The target is a proton-translocating NAD(P)(+) transhydrogenase from Thermodesulfobacteriota, possibly just one domain of it: MLSIPQPLTSQGRPYPACRFYSPMKLKMWCAAISTTNQAIQVSQIQEKSEKGATTADDNAPDCTADAVSALASAKKVVIIPGYGMALAQAQFKVVELASLLEKRGADVKYAIHPVAGRMPGHMNVMLAEAEVDYDNLLEMDEVNPLFAETDVVMVFGACDVVNPAAIQSEGTPISGMPILMAHEAKKIIACNFDKKPGYSGVPNPLYDNSKTIMMLGDAKKSANDLISSLQSID

The starting design is an 83-residue minibinder: MKELFKYQISELFKVAEKLPNSPAGFNYFKLYLENSIEILEQAEDEMDEEEYEKMLSKLEEALEKAEDGPKYSIAEIMKKFMN

The target site combines helical residues, including C18, W29 and V125, with loops that include H113 to G121, T172 to P178, and Y199. Each round makes two swaps in the binder. All structures and binding changes here come from a prediction model, and none is measured.

## Round 1: positions 18 and 32

Is there any binding benefit from K18Q and Y32F? Yes, a large predicted one. The starting design has no reliable pose, but this variant settles onto the target. Q18, ending helix 1's run toward a loop, rests on the target's P114, while F32 in helix 2 lies against the target's V115 and G117 to P120. Shedding a charge and a hydroxyl may suit this largely nonpolar patch, though neither swap is tested alone. The pair becomes the current lead.

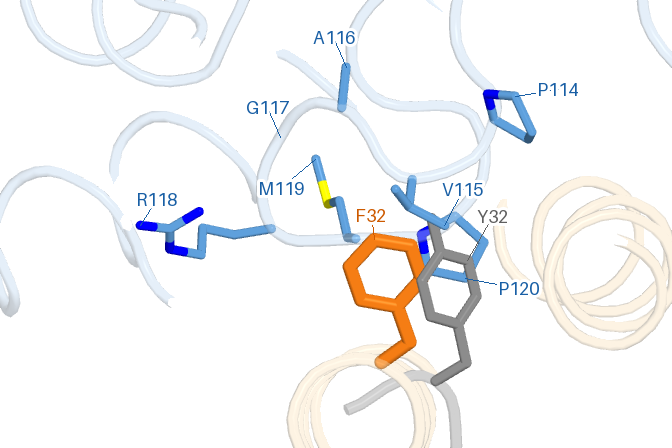
Y32F beside target residues P114 to P120, with the old side chain gray, the new one orange and the target blue. Dashes in these pictures mark polar contacts in a single prediction; a bond that most other predictions lack is treated as absent in the text.

## Round 2: positions 10 and 28

Would S10M and Y28M help or hurt the interaction? Hurt, badly: the model can no longer place the binder with confidence. S10 has no lasting target contact, but Y28 in helix 2 packs against the target's V115, M177 and Y199 and hydrogen-bonds to its D160. Methionine offers neither ring nor hydroxyl, making Y28M the likelier cause.

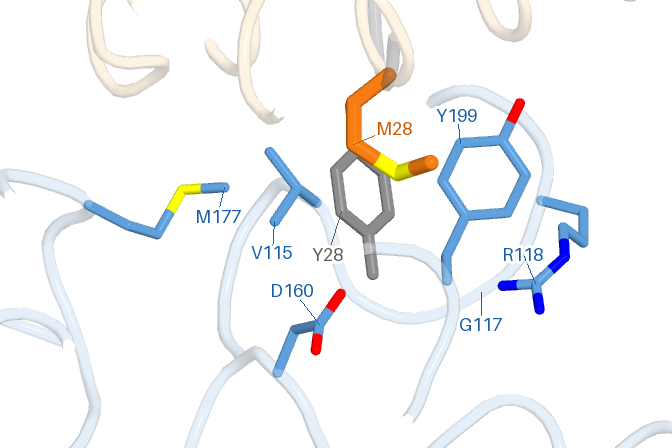
Y28M laid onto the earlier pose, near the target's V115, D160, M177 and Y199.

## Round 3: positions 3 and 27

What happens to binding with E3R and N27F? It is predicted to fall sharply, leaving no dependable pose. In the lead, N27 in helix 2 touches the target's Y199, and E3 in helix 1 has no regular partner. A bulky ring or a reversed charge could be responsible, but the contacts don't say which.

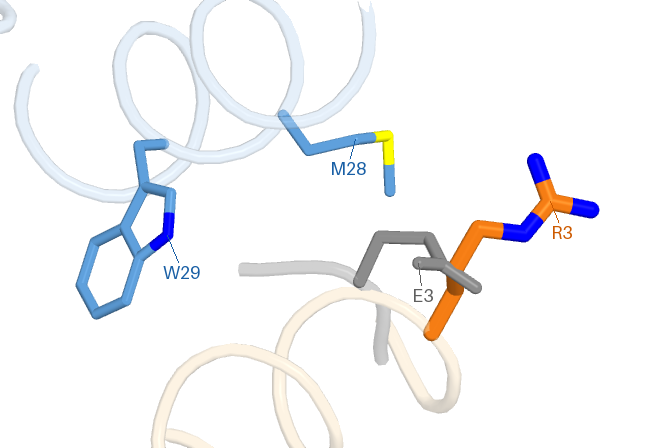
E3R with the target's M28 and W29.

## Round 4: positions 11 and 12

Which binds more tightly, the E11W and L12V variant or the current lead? The lead, by a wide predicted margin. Both original helix 1 residues sit on the target's P120, and E11 also meets G121. The variant has no clear pose, perhaps because tryptophan crowds that loop or valine falls short of it.

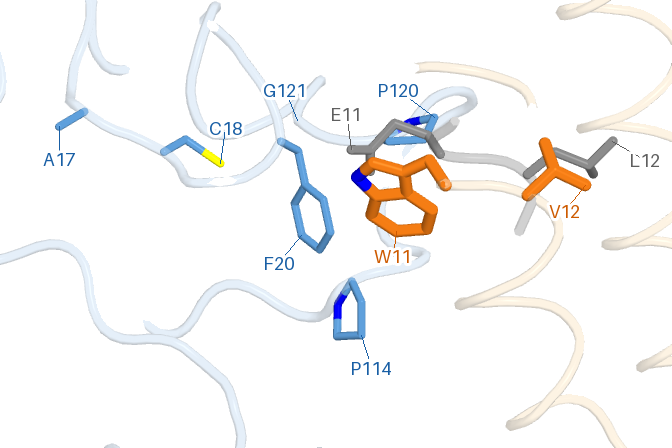
E11W and L12V near the target's C18, P114, P120 and G121.

## Round 5: positions 1 and 7

Do M1N and Y7F bring about stronger binding? No, predicted binding weakens greatly. The pose moves, and the binder's first residue trades one glancing contact for another. F7 keeps the target's Y21 and W29 but loses G121 and V125, which Y7 reaches. The hydroxyl may help seat helix 1, although M1N could share the blame.

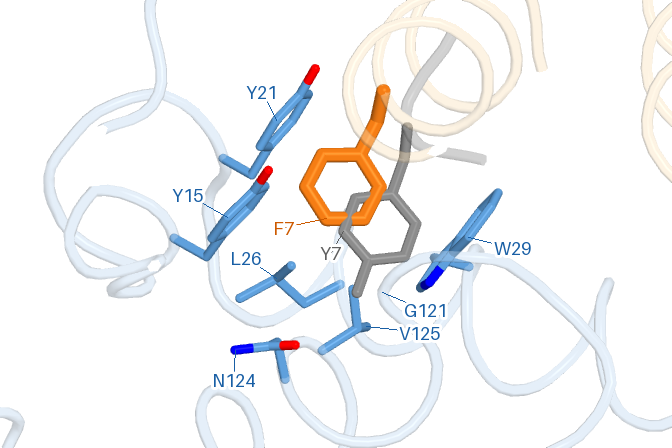
Y7F among the target's Y21, W29, G121 and V125.

## Round 6: positions 32 and 81

Do F32Y and F81M damage the interface? Yes, predicted binding suffers severely. F81 in helix 4 makes no steady contact, whereas F32 covers the target's V115 and G117 to P120. With tyrosine back, the pose is as uncertain as at the start. This suggests the loop has little room for a hydroxyl, though F81M might also disturb the binder's fold.

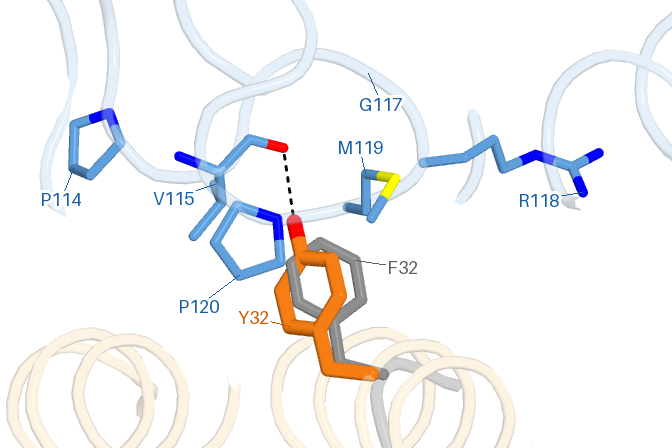
F32Y against the target's V115 and G117 to P120.

## Round 7: positions 6 and 39

Does binding gain anything from K6F and I39V? Yes, a great deal in the prediction. Position 6 in helix 1 holds no target contact before or after, and position 39 in helix 2 goes from grazing the target's T36 to grazing M119. The binder shifts, and its Y7 picks up the target's Y15. These small contact changes don't explain such a gain, but both swaps join the current lead.

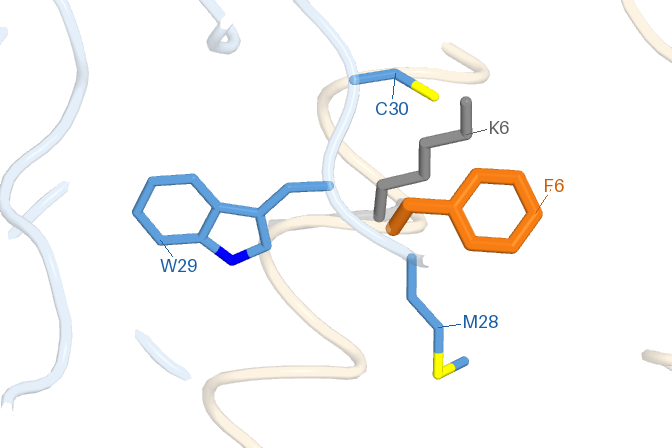
K6F near the target's M28, W29 and C30, with the old binder laid onto the new pose.

## Round 8: positions 2 and 13

Would K2Y and F13A help or hurt? Hurt, according to the model. Neither helix 1 position has a consistent target partner in either design, yet the pose shifts and the binder's Q18 loses the target's M140. The effect may be indirect, perhaps through the binder's own packing.

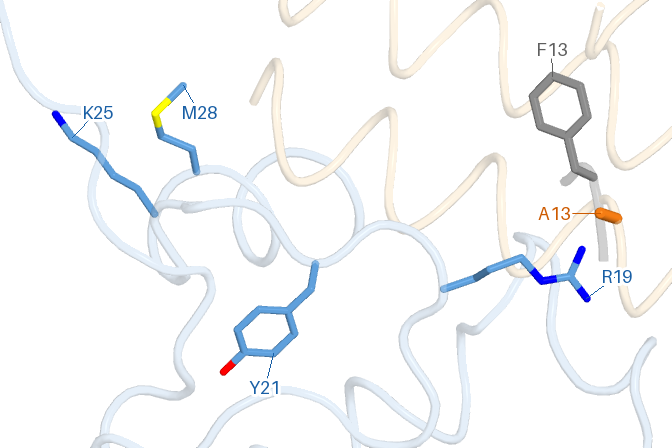
F13A with the target's R19, Y21, K25 and M28.

## Round 9: positions 3 and 14

How does binding respond to E3Q and K14R? It is expected to go down. Q3 gains the target's P7 and a hydrogen bond to the L8 backbone. R14, further along helix 1, keeps lysine's salt bridge with the target's E139 but trades P114 for Y21. As the binder moves, it gains contacts with the target's M119 and M177 and loses others with M140, P173 and D160. New contacts need not make a better fit.

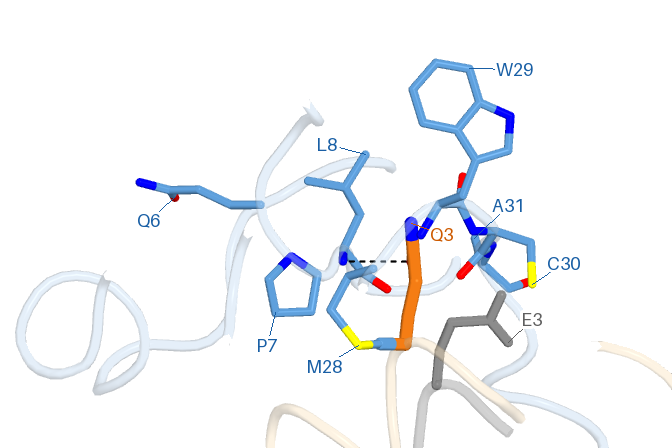
E3Q near the target's P7, L8 and W29.

## Round 10: positions 13 and 38

Between the current lead and the F13W and E38K variant, which binds more tightly? Neither; their predictions look equivalent. Both positions stay out of steady contact with the target, which may be why a larger ring and a charge reversal are tolerated. The lead stays as it is.

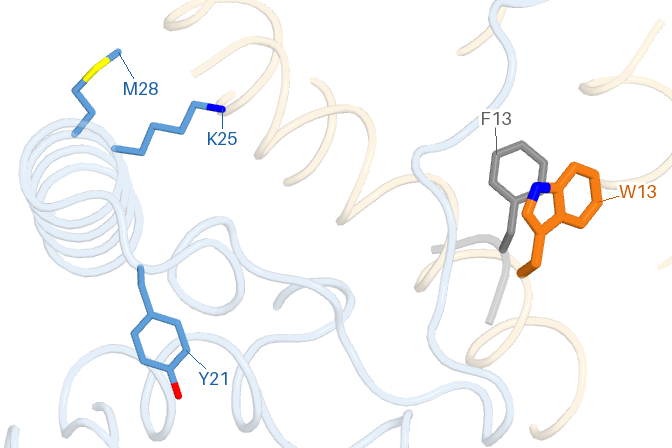
F13W with the target's Y21, K25 and M28.

## Round 11: positions 11 and 32

Do E11D and F32H strengthen binding? No, computed binding is far weaker, with no trustworthy pose. In the lead, E11 and F32 both meet the target's loop around P120. Aspartate keeps the charge but shortens the reach, while histidine makes the ring smaller and more polar. Either could spoil the packing.

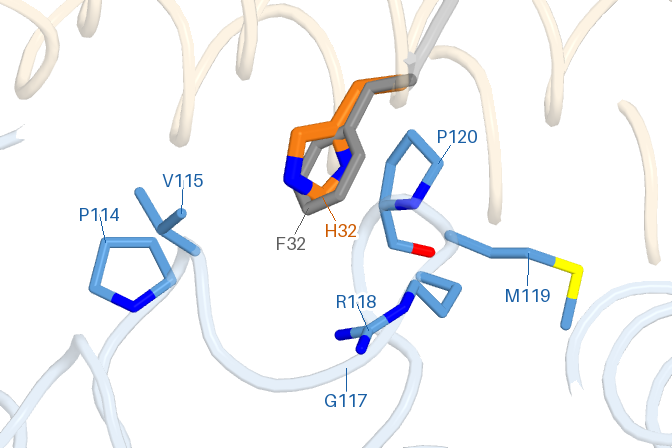
F32H laid onto the earlier pose, beside the target's V115 and G117 to P120.

## Round 12: positions 6 and 28

Is the interface harmed by F6T and Y28E? Yes, heavily, with the model unable to settle on a pose. Glutamate removes the ring that packs on the target's V115 and Y199, and it would put a negative charge near D160, tyrosine's hydrogen-bond partner. That repulsion is a plausible cause, though F6T also removes a residue from round 7's gain.

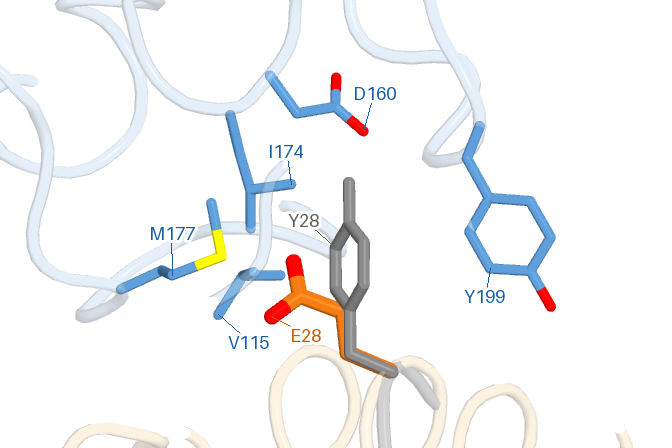
Y28E laid onto the earlier pose, near the target's V115, D160 and Y199.

## Round 13: positions 15 and 32

Is there a benefit from V15I and F32T? None; the pair is a predicted liability. I15 in helix 1 keeps the target's P114 and adds P120, but T32 retains only P120 from phenylalanine's broad patch. The binder shifts, and its L12 and L19 lose the target's P120 and V115, respectively. Threonine seems too small to cover the loop, though a pose survives here, unlike with tyrosine or histidine.

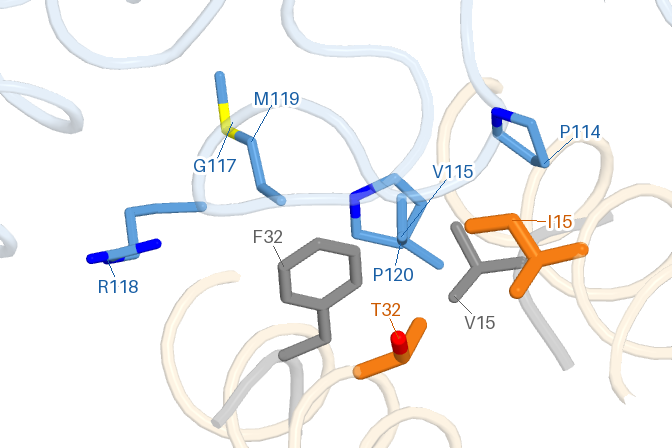
F32T and V15I beside the target's P114, V115 and G117 to P120.

## Round 14: positions 18 and 22

Would Q18I and S22T help or hurt the interaction? Help, the model predicts. Q18 touches the target's P114 and M140, while I18 packs against P114, V115 and P178, a natural setting for a branched hydrocarbon. In the binder's following loop, T22 packs on the target's P173 and hydrogen-bonds to its backbone, where serine has no firm contact. The pose adjusts, bringing the binder's Y7 onto the target's P16 and G121. Either swap could contribute, and both enter the current lead.

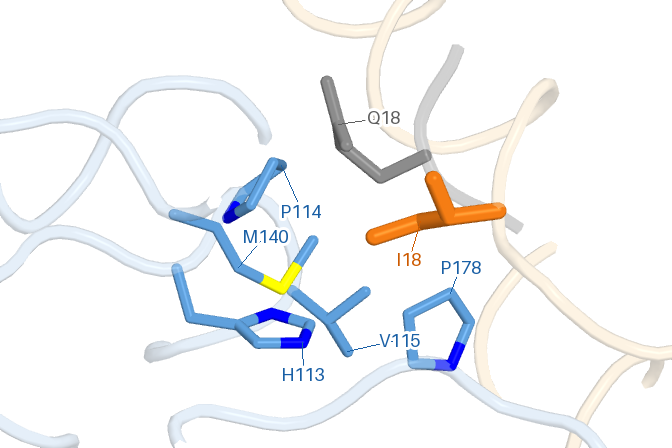
Q18I among the target's P114, V115, M140 and P178.

## Round 15: positions 19 and 27

What do L19F and N27D do to binding? It drops steeply in the prediction. The binder's loop residue 19 still meets the target's V115, and residue 27 still only brushes Y199. However, the pose shifts, and in helix 1, E3, L4 and Y7 lose the target's Y21, W29 and P16, respectively. The extra bulk or new charge may tip the binder, but the local contacts don't reveal which.

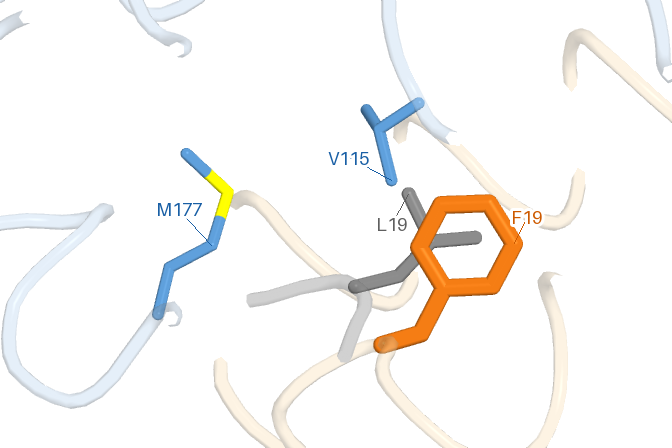
L19F with the target's V115 and M177.

## What this target wants

The best design comes from round 14 and carries K6F, K18I, S22T, Y32F and I39V. It has a confidently modelled interface and is predicted to bind far better than the start: MKELFFYQISELFKVAEILPNTPAGFNYFKLFLENSIEVLEQAEDEMDEEEYEKMLSKLEEALEKAEDGPKYSIAEIMKKFMN

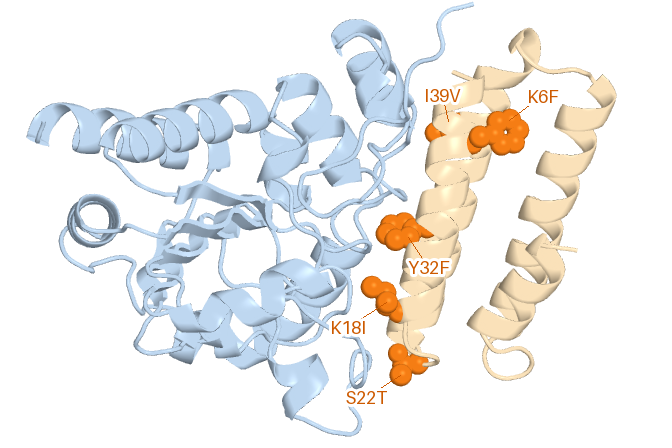
The final complex, with the target pale blue, the binder pale orange and side chains that differ from the start as orange spheres.

The predictions favor nonpolar cover for the target's P114 to P120 loop, supplied by the binder's L12, V15, I18, L19 and F32. At binder position 32 they prefer phenylalanine, with tyrosine, histidine and threonine variants all faring worse. At 28 they favor tyrosine, which both packs and hydrogen-bonds to the target's D160.

Along helix 1, the favored design sets L4 against the target's C18, Y21 and W29, Y7 against P16 to C18 and V125, and E11 against P120 and G121. Its K14 forms a salt bridge with the target's E139. Further along, the binder's T22, N35 and Q42 hydrogen-bond to the target's backbone at P173, R118 and A32. F6 and V39 are worth keeping, though their role is unexplained.

The predictions discourage a polar ring or small side chain at binder position 32, methionine or an acid at 28, and resizing E11. They also suggest leaving Y7, L19 and N27 alone. Since every swap comes paired with another, each single-position preference remains an inference.